Target, a bacterial anti-sigma factor: MIATADAPTAHPIDALAQAWVPLRPGLSFRPLHFAEDGYDLQLRVEPGTVIPRHRHSGEVHAYTLSGSREIIETGEIIGPGVFVHEPAGNVDSWRTVGDEPCVIHISLTGDIDYLDERGQVIGTTNSASARAAYLAWCAAQGVAPHPALA

Starting design, an 86-residue minibinder: QEEREEVKELIENAKEYFKNFQFPYEEGDEEVREEFEEIFEEAANSKISLEDLREFLREAMEIAQERPLTLKEFIELMRELIEESQ

Folding the sequences together gives this model.
Amino acid sequence: MIATADAPTAHPIDALAQAWVPLRPGLSFRPLHFAEDGYDLQLRVEPGTVIPRHRHSGEVHAYTLSGSREIIETGEIIGPGVFVHEPAGNVDSWRTVGDEPCVIHISLTGDIDYLDERGQVIGTTNSASARAAYLAWCAAQGVAPHPALA
Amino acid sequence: QEEREEVKELIENAKEYFKNFQFPYEEGDEEVREEFEEIFEEAANSKISLEDLREFLREAMEIAQERPLTLKEFIELMRELIEESQ
């Protein structure tokens, strides 16, 4: 079977070769795929860092590669090898526990709305904003973005 | 002219980065948030070179990684960059 020039093709990306893009103290990501309807990335969250209360409008598929995190609302500890499916509409907050960074492979659709204590949206992230962060970081560092992600 | 388009594109990406990732949890009054939007528009219409913008972003991102950078502090840094480009 021979693919034509117009056929879709696979776009492998070596995650280990991607730089960690810092988003804020204790939080960074490295992107693997951006599309209008979803995105894929790996997240690195340093020990003790809190991911505040947020709501996913879409689905999340998360697989912990190393380290551990605590879902603050339930006390559940999620460690290496654990897969989590978050259905659309899920709300939680979590923190990295233990002495190692929590590194998670994540596929997402939709938006992430961050919530204040009254439930009001104070910030939103999605595929487009993650791509913008990656491109801004690459420009600031003087490096070209990965061709599949540009 | 091509550099101007590249600067504008980078300014838009940088605005999204800081707005959505560096400052999403900072409570501020509406006037300060409006000033944040306005400073990026002013930068887009300024004479900032691509090289100077990249260096500014690298430095601002480094500061933000070391300590919480407030929205007001960031706006002042941007204002200084714009003024120096004139």

The site combined a helical face of the target (Ser129 to Gln141) with strands carrying its Pro22, Leu23, Arg24, Tyr114, Ile122 and Thr125, and a loop carrying Pro52. Binder helix 1 lay across both parts, with helix 3 alongside. All structures and effects below were computed, and none was confirmed by experiment. Residues belong to the binder unless assigned to the target.

## Step 1

The p.Leu10Ala/p.Tyr25Glu/p.Leu57Phe/p.Arg58Leu variant, modelled with the target, was seemingly a far weaker binder. No reliable pose emerged. Leu10 had covered target Ala136 and Ala139, and Tyr25 had rested against target Arg24, Pro52, Tyr114 and Ile122. Shortening one and charging the other plausibly removed nonpolar contact.

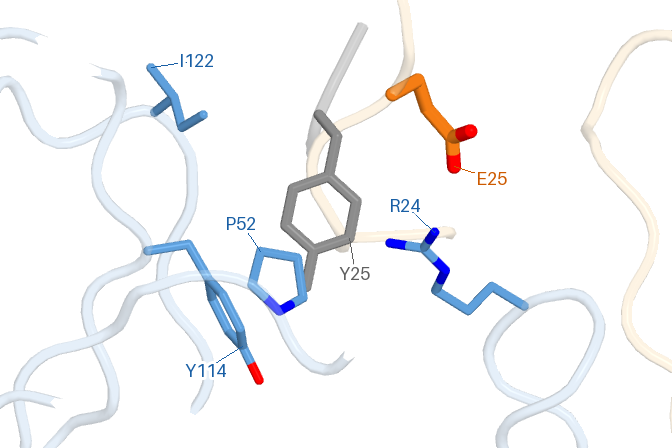
Substitution p.Tyr25Glu near target Arg24, Pro52, Tyr114 and Ile122, with the old side chain gray, the new orange and target residues blue. In every panel, a dashed line is a polar contact in that particular model; the discussion ignores those that don't recur across predictions.

## Step 2

Substitutions p.Leu10Ser/p.Glu16Pro/p.Phe21Ala/p.Arg58Ser greatly weakened predicted affinity. The complex could not be modelled dependably. Phe21 had spanned target Leu23, Thr125, Ser129, Ala130 and Ala133, beyond the reach of alanine, and proline may have disrupted helix 1.

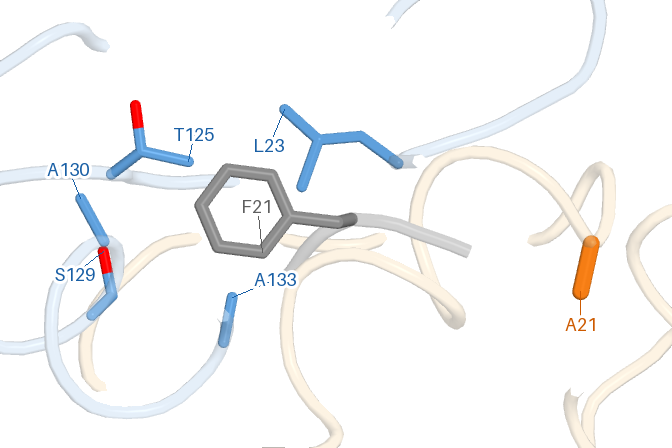
Substitution p.Phe21Ala, overlaid on the parent pose, near target Leu23, Thr125, Ser129 and Ala133.

## Step 3

With p.Asn13Gln/p.Phe21Trp/p.Leu57Ala/p.Arg58Trp in place, the binder was expected to bind far more loosely. Its placement was uncertain. Tryptophan may have been too bulky for the space Phe21 filled, or for the position of Arg58 against target Ala140.

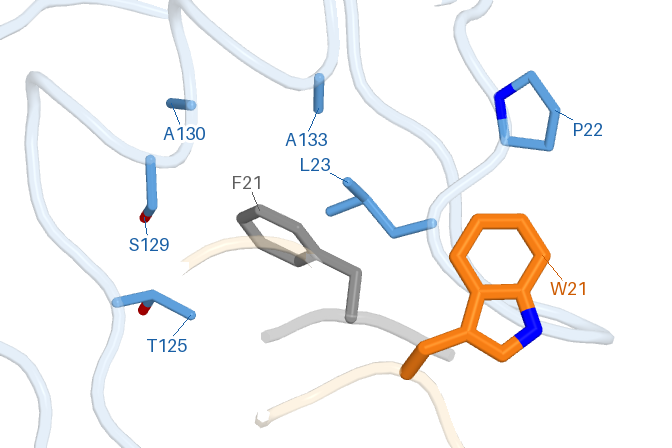
Substitution p.Phe21Trp beside target Leu23, Thr125, Ser129 and Ala133.

## Step 4

The p.Glu16Arg/p.Asn20Gln/p.Phe21Asp/p.Tyr25Phe variant was modelled as a much weaker binder. It found no convincing pose. Aspartate put a short, charged group where the Phe21 ring had met target Leu23 and Ala133, probably a costly exchange.

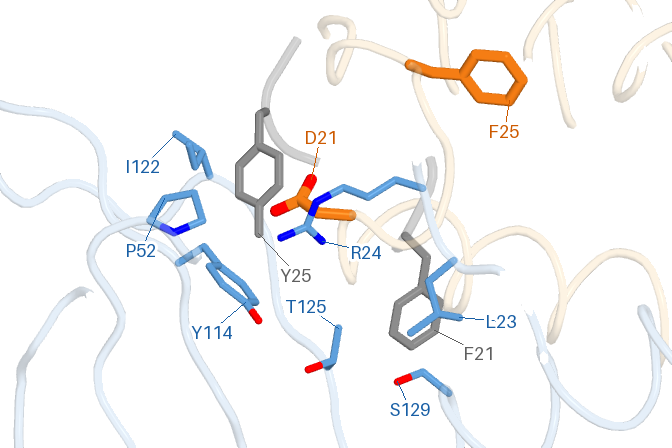
Substitutions p.Phe21Asp/p.Tyr25Phe, overlaid on the parent pose, near target Leu23, Arg24, Tyr114 and Ser129.

## Step 5

Substitutions p.Tyr25Phe/p.Arg58Lys/p.Gln65Phe/p.Arg67Glu left predicted affinity about as it was. Phe25 kept target Pro52, Tyr114 and Ile122 but lost Arg24, which Phe65 picked up. Lys58 still touched target Ala140, and position 67 stayed off the interface. The Tyr25 hydroxyl appeared dispensable, but the starting design remained the parent sequence.

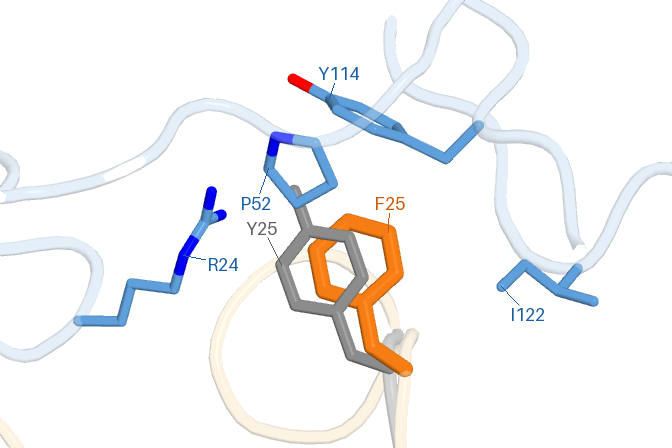
Substitution p.Tyr25Phe among target Arg24, Pro52, Tyr114 and Ile122.

## Step 6

Carrying p.Asn13His/p.Asn20Glu/p.Leu57Gln, the binder was predicted to bind much more loosely. No trustworthy pose resulted. Asn13 had touched target Ala132 and Leu135, and Asn20 target Ser129. Larger replacements may have fitted poorly, while glutamine at 57 could have unsettled the binder's own core.

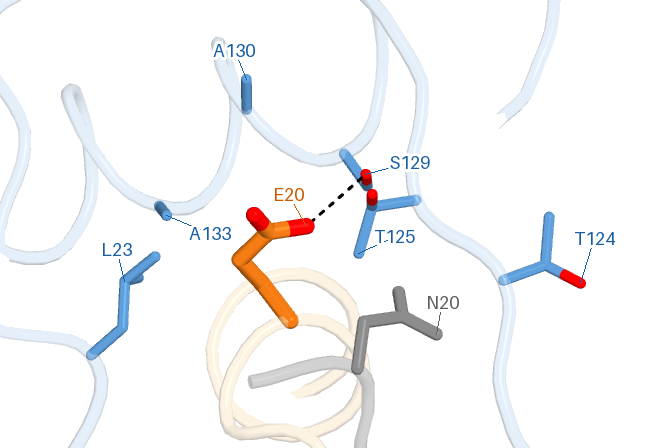
Substitution p.Asn20Glu near target Thr124, Thr125 and Ser129.

## Step 7

The p.Leu10Asn/p.Asn13Glu/p.Tyr25Phe variant appeared a far weaker binder in the model. Asn10 lost target Ala136 and only grazed Ala139, Glu13 shifted from target Ala132 to Ala136, and Phe25 retained only target Ile122. Since Phe25 had been tolerated in step 5, polar or charged groups facing the target's nonpolar helix were the likelier cause.

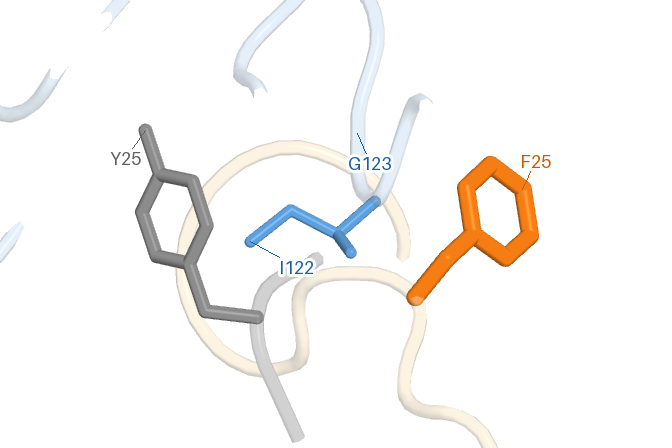
Substitution p.Tyr25Phe near target Ile122 and Gly123, with the old binder overlaid on the new pose.

## Step 8

Substitutions p.Leu10Ser/p.Asn13Ile/p.Ala14Met sharply reduced computed affinity. The pose was unresolved. Serine could hardly cover the target alanines as Leu10 had, and methionine may have crowded target Ala136, which Ala14 had just brushed.

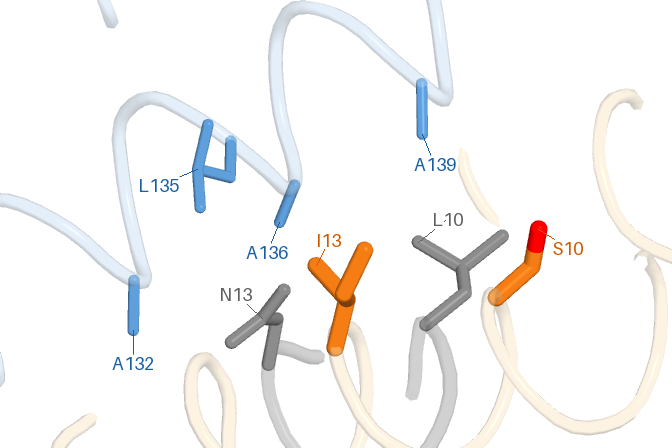
Substitutions p.Asn13Ile/p.Leu10Ser facing target Ala132, Leu135, Ala136 and Ala139.

## Step 9

Given p.Phe21Val/p.Pro24Val/p.Arg54Pro/p.Gln65Glu, the binder was expected to hold the target far more loosely. Val21 merely skimmed target Leu23 and Arg24, and Gln22 lost its hydrogen bond to the target Leu23 backbone. Valine seemed too short to replace the ring, and Pro54 loosened the contact with target Ala139.

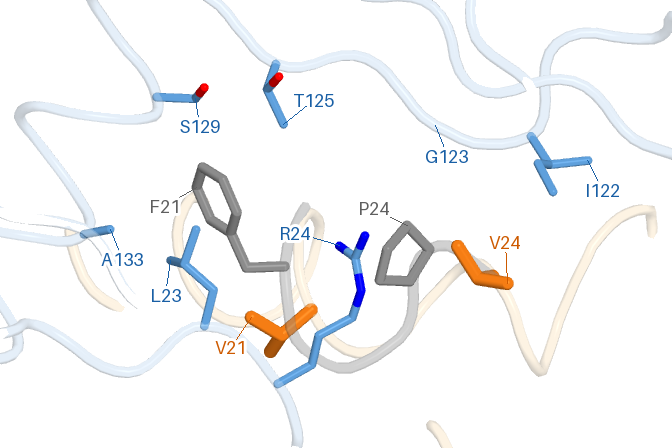
Substitutions p.Phe21Val/p.Pro24Val near target Leu23, Arg24, Ile122 and Gly123.

## Step 10

The modelled p.Tyr25Phe/p.Met61Lys/p.Gln65Glu variant was seemingly a much weaker binder. Met61 had lain against target Ala136, Trp137 and Ala140, whereas Lys61 met target Pro22, which Glu65 no longer held. Phe25 kept only target Ile122. That nonpolar patch on the helix probably disfavored lysine's charge.

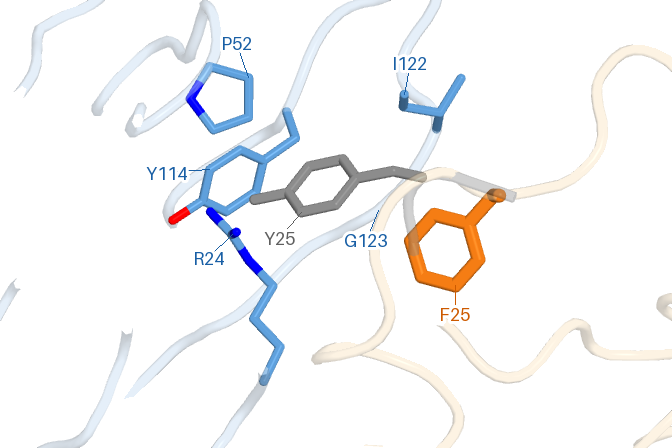
Substitution p.Tyr25Phe near target Arg24, Pro52, Tyr114 and Ile122.

## Step 11

Substitutions p.Glu16Val/p.Tyr17Gln/p.Phe21Glu/p.Ala64Ile weakened predicted affinity. Gln17 lost Tyr17's hydrogen bond to the target Pro22 backbone and its contact with target Leu23, which Ile64 now touched. Glu21 hydrogen-bonded to target Ser129 and Arg24 but left Ala130 and Ala133. The new bonds apparently did not repay the loss of two rings.

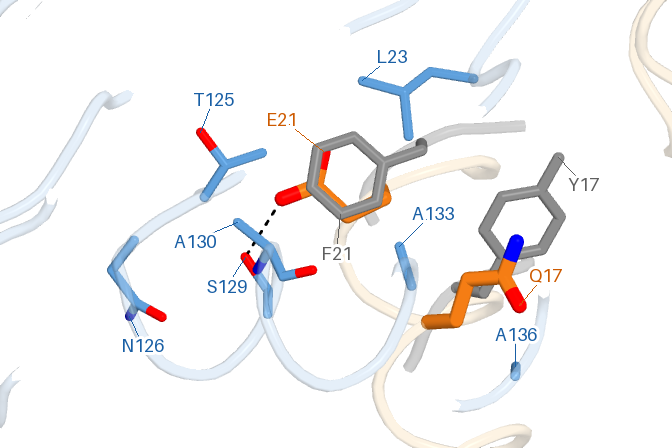
Substitutions p.Phe21Glu/p.Tyr17Gln beside target Leu23, Thr125, Ser129 and Ala133.

## Step 12

With p.Arg54Lys/p.Arg58Lys/p.Ile63Leu, the binder was predicted to bind more tightly. The lysines touched target Ala139 and Ala140 as the arginines had, and Leu63 stayed off the interface. Asn13 gained target Ala136, while Asn20 lost target Ser129. These small shifts did not explain the gain. This variant became the parent sequence.

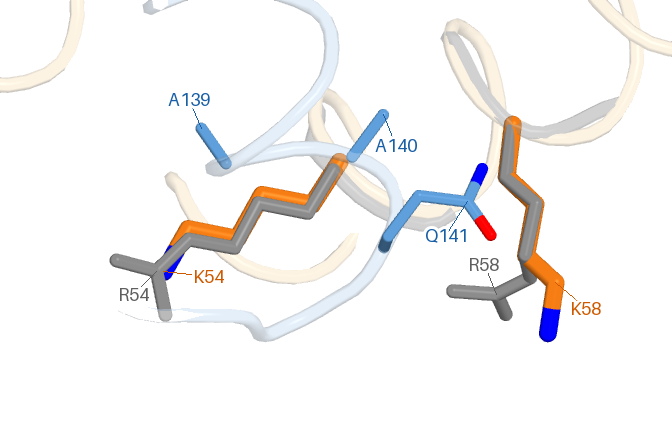
Substitutions p.Arg58Lys/p.Arg54Lys beside target Ala139, Ala140 and Gln141.

## Step 13

The p.Tyr17Met/p.Asn20Asp/p.Phe23Met variant was modelled as a far weaker binder. Met17 could not keep the hydrogen bond to target Pro22. In this parent, Phe23 had contacted target Arg24, Pro52 and Tyr114, and Met23 held none of them. Asp20 gained a hydrogen bond to target Ser129, seemingly too little to compensate.

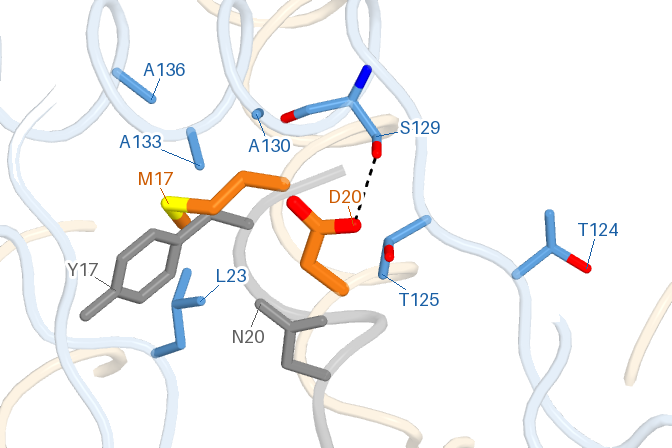
Substitutions p.Asn20Asp/p.Tyr17Met near target Leu23, Thr125, Ser129 and Ala133.

## Step 14

Substitutions p.Pro24Ile/p.Tyr25Phe/p.Glu27Asn/p.Met61Ile improved predicted affinity. Neither Pro24 nor Tyr25 had made lasting contact in this parent. Now Ile24 met target Tyr114 and Gly123, Phe25 met target Arg24, Pro52, Tyr114 and Ile122, and Gln22 formed a backbone-to-backbone hydrogen bond with target Leu23.

Asn27 gave up a salt bridge to target Arg118 but removed a like charge near target Asp116, and Ile61 made lighter contact than methionine. Better nonpolar coverage of the strands may have driven the gain, though no substitution was isolated. All four entered the parent sequence.

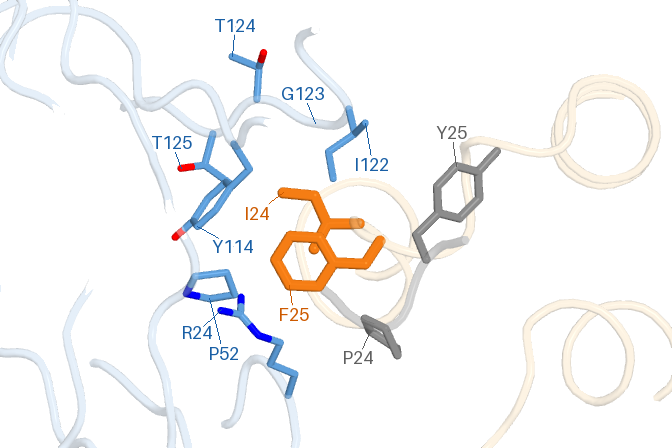
Substitutions p.Tyr25Phe/p.Pro24Ile against target Arg24, Pro52, Tyr114, Ile122 and Gly123.

## Step 15

Bearing p.Tyr17Trp/p.Asn20His/p.Phe21Val/p.Phe25Trp, the binder was expected to bind far more loosely. No credible pose formed. Tryptophan lacked the hydroxyl that Tyr17 offered target Pro22, and valine again removed the ring at 21, so both may have contributed.

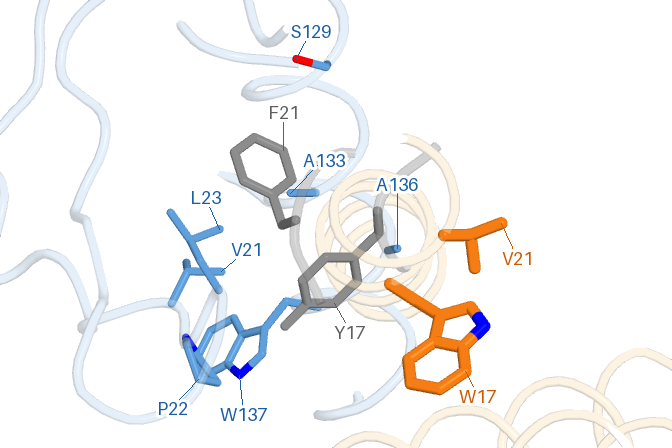
Substitutions p.Tyr17Trp/p.Phe21Val, overlaid on the parent pose, near target Pro22, Leu23, Ala133 and Trp137.

## Step 16

The p.Glu16Leu/p.Gln65Phe/p.Glu66Ile variant was seemingly no different as a binder in the model. Leu16 touched target Ala132 as glutamate had, and Ile66 stayed clear. Phe65 added target Arg24 and Pro25 to the existing Pro22 contact without evident benefit. The parent sequence was kept.

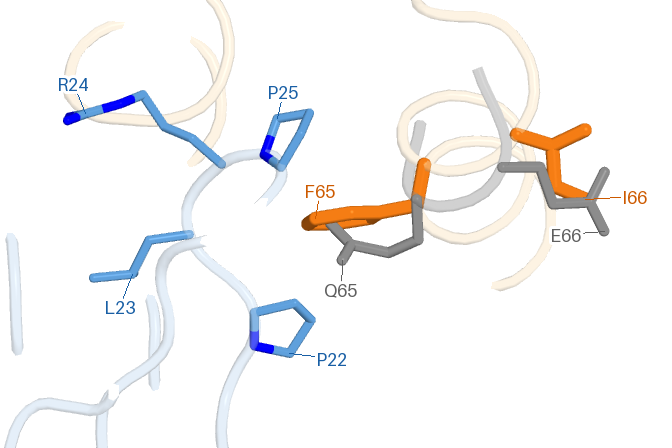
Substitutions p.Gln65Phe/p.Glu66Ile near target Pro22, Arg24 and Pro25.

## Step 17

Substitutions p.Glu16Leu/p.Phe21Gln/p.Ala64Val lowered computed affinity. Of the ring's partners, Gln21 kept only target Leu23, and Gln22 lost its backbone hydrogen bond. Val64 made only glancing contact. With Leu16 tolerated in step 16, removal of Phe21 was the likeliest cause.

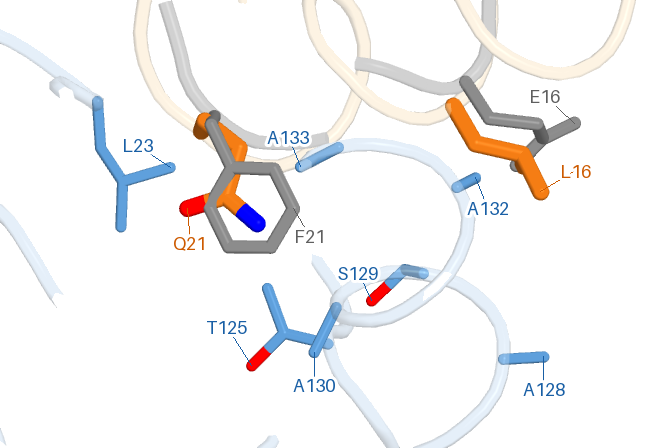
Substitutions p.Phe21Gln/p.Glu16Leu near target Leu23, Ser129, Ala132 and Ala133.

## Step 18

With p.Asn20Thr/p.Phe23Glu/p.Gln65Phe, the binder was predicted to bind much more loosely. Thr20 moved from target Ser129 to Thr125, and the unchanged Phe21 lost target Thr125, Ser129 and Ala130. Phe65 made the same contacts as in step 16, so Thr20 or Glu23 had probably displaced the ring.

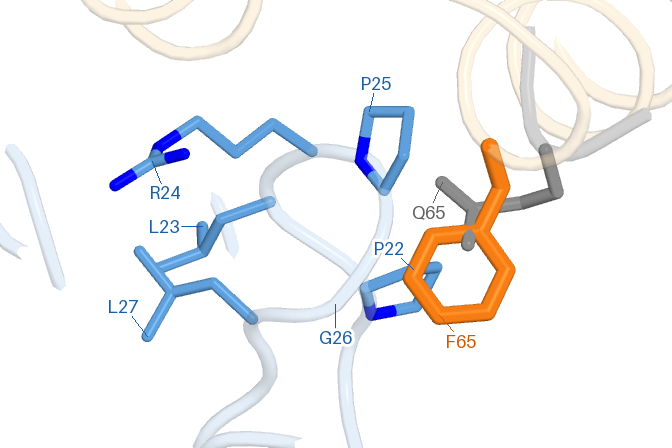
Substitution p.Gln65Phe beside target Pro22, Arg24 and Pro25.

## Step 19

The modelled p.Glu16Leu/p.Phe21Gln/p.Phe23Glu variant was seemingly a weaker binder. Gln21 again kept only target Leu23, Gln22 lost its backbone hydrogen bond, and Glu23 just brushed target Ile122. The resemblance to step 17 again pointed to the missing ring at 21.

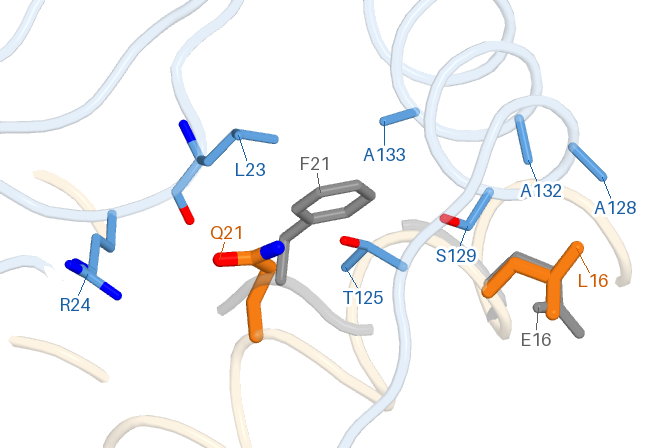
Substitutions p.Phe21Gln/p.Glu16Leu near target Leu23, Thr125, Ser129 and Ala132.

## The design and its target

The best design came from step 14 and carried p.Pro24Ile/p.Tyr25Phe/p.Glu27Asn/p.Arg54Lys/p.Arg58Lys/p.Met61Ile/p.Ile63Leu. It had a confidently modelled interface and better predicted affinity than the start.

Final sequence: QEEREEVKELIENAKEYFKNFQFIFENGDEEVREEFEEIFEEAANSKISLEDLKEFLKEAIELAQERPLTLKEFIELMRELIEESQ

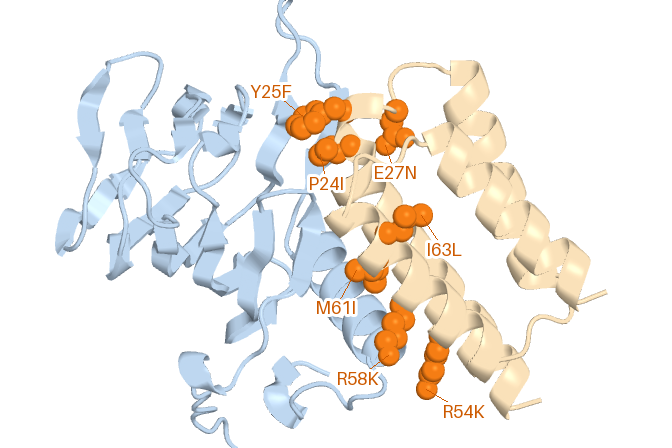
The final complex, with the target pale blue, the binder pale orange and side chains differing from the start as orange spheres.

Substitutions always came in groups, so preferences at single positions remained inferences. The predictions favored two rings at the center: Phe21 bridging target Leu23 and the helix around Ala133, and Tyr17 hydrogen-bonding to the target Pro22 backbone. Every variant replacing either fared worse, as did those changing Leu10, Asn13 or Asn20, which suggested keeping leucine over target Ala136 and Ala139 and compact amides at 13 and 20.

On the strands, the predictions favored Ile24 and Phe25 around target Tyr114, with Gln22 bonded to the target Leu23 backbone and neutral Asn27 nearby. Lysines at 54 and 58 suited the end of the target helix, and position 61 accepted methionine or isoleucine. Extra nonpolar surface at 16 and 65 brought no predicted benefit. The changes to avoid were small or polar residues at 10, a charge at 61, new prolines within helices, and any exchange of the central rings, even for tryptophan or for new hydrogen bonds.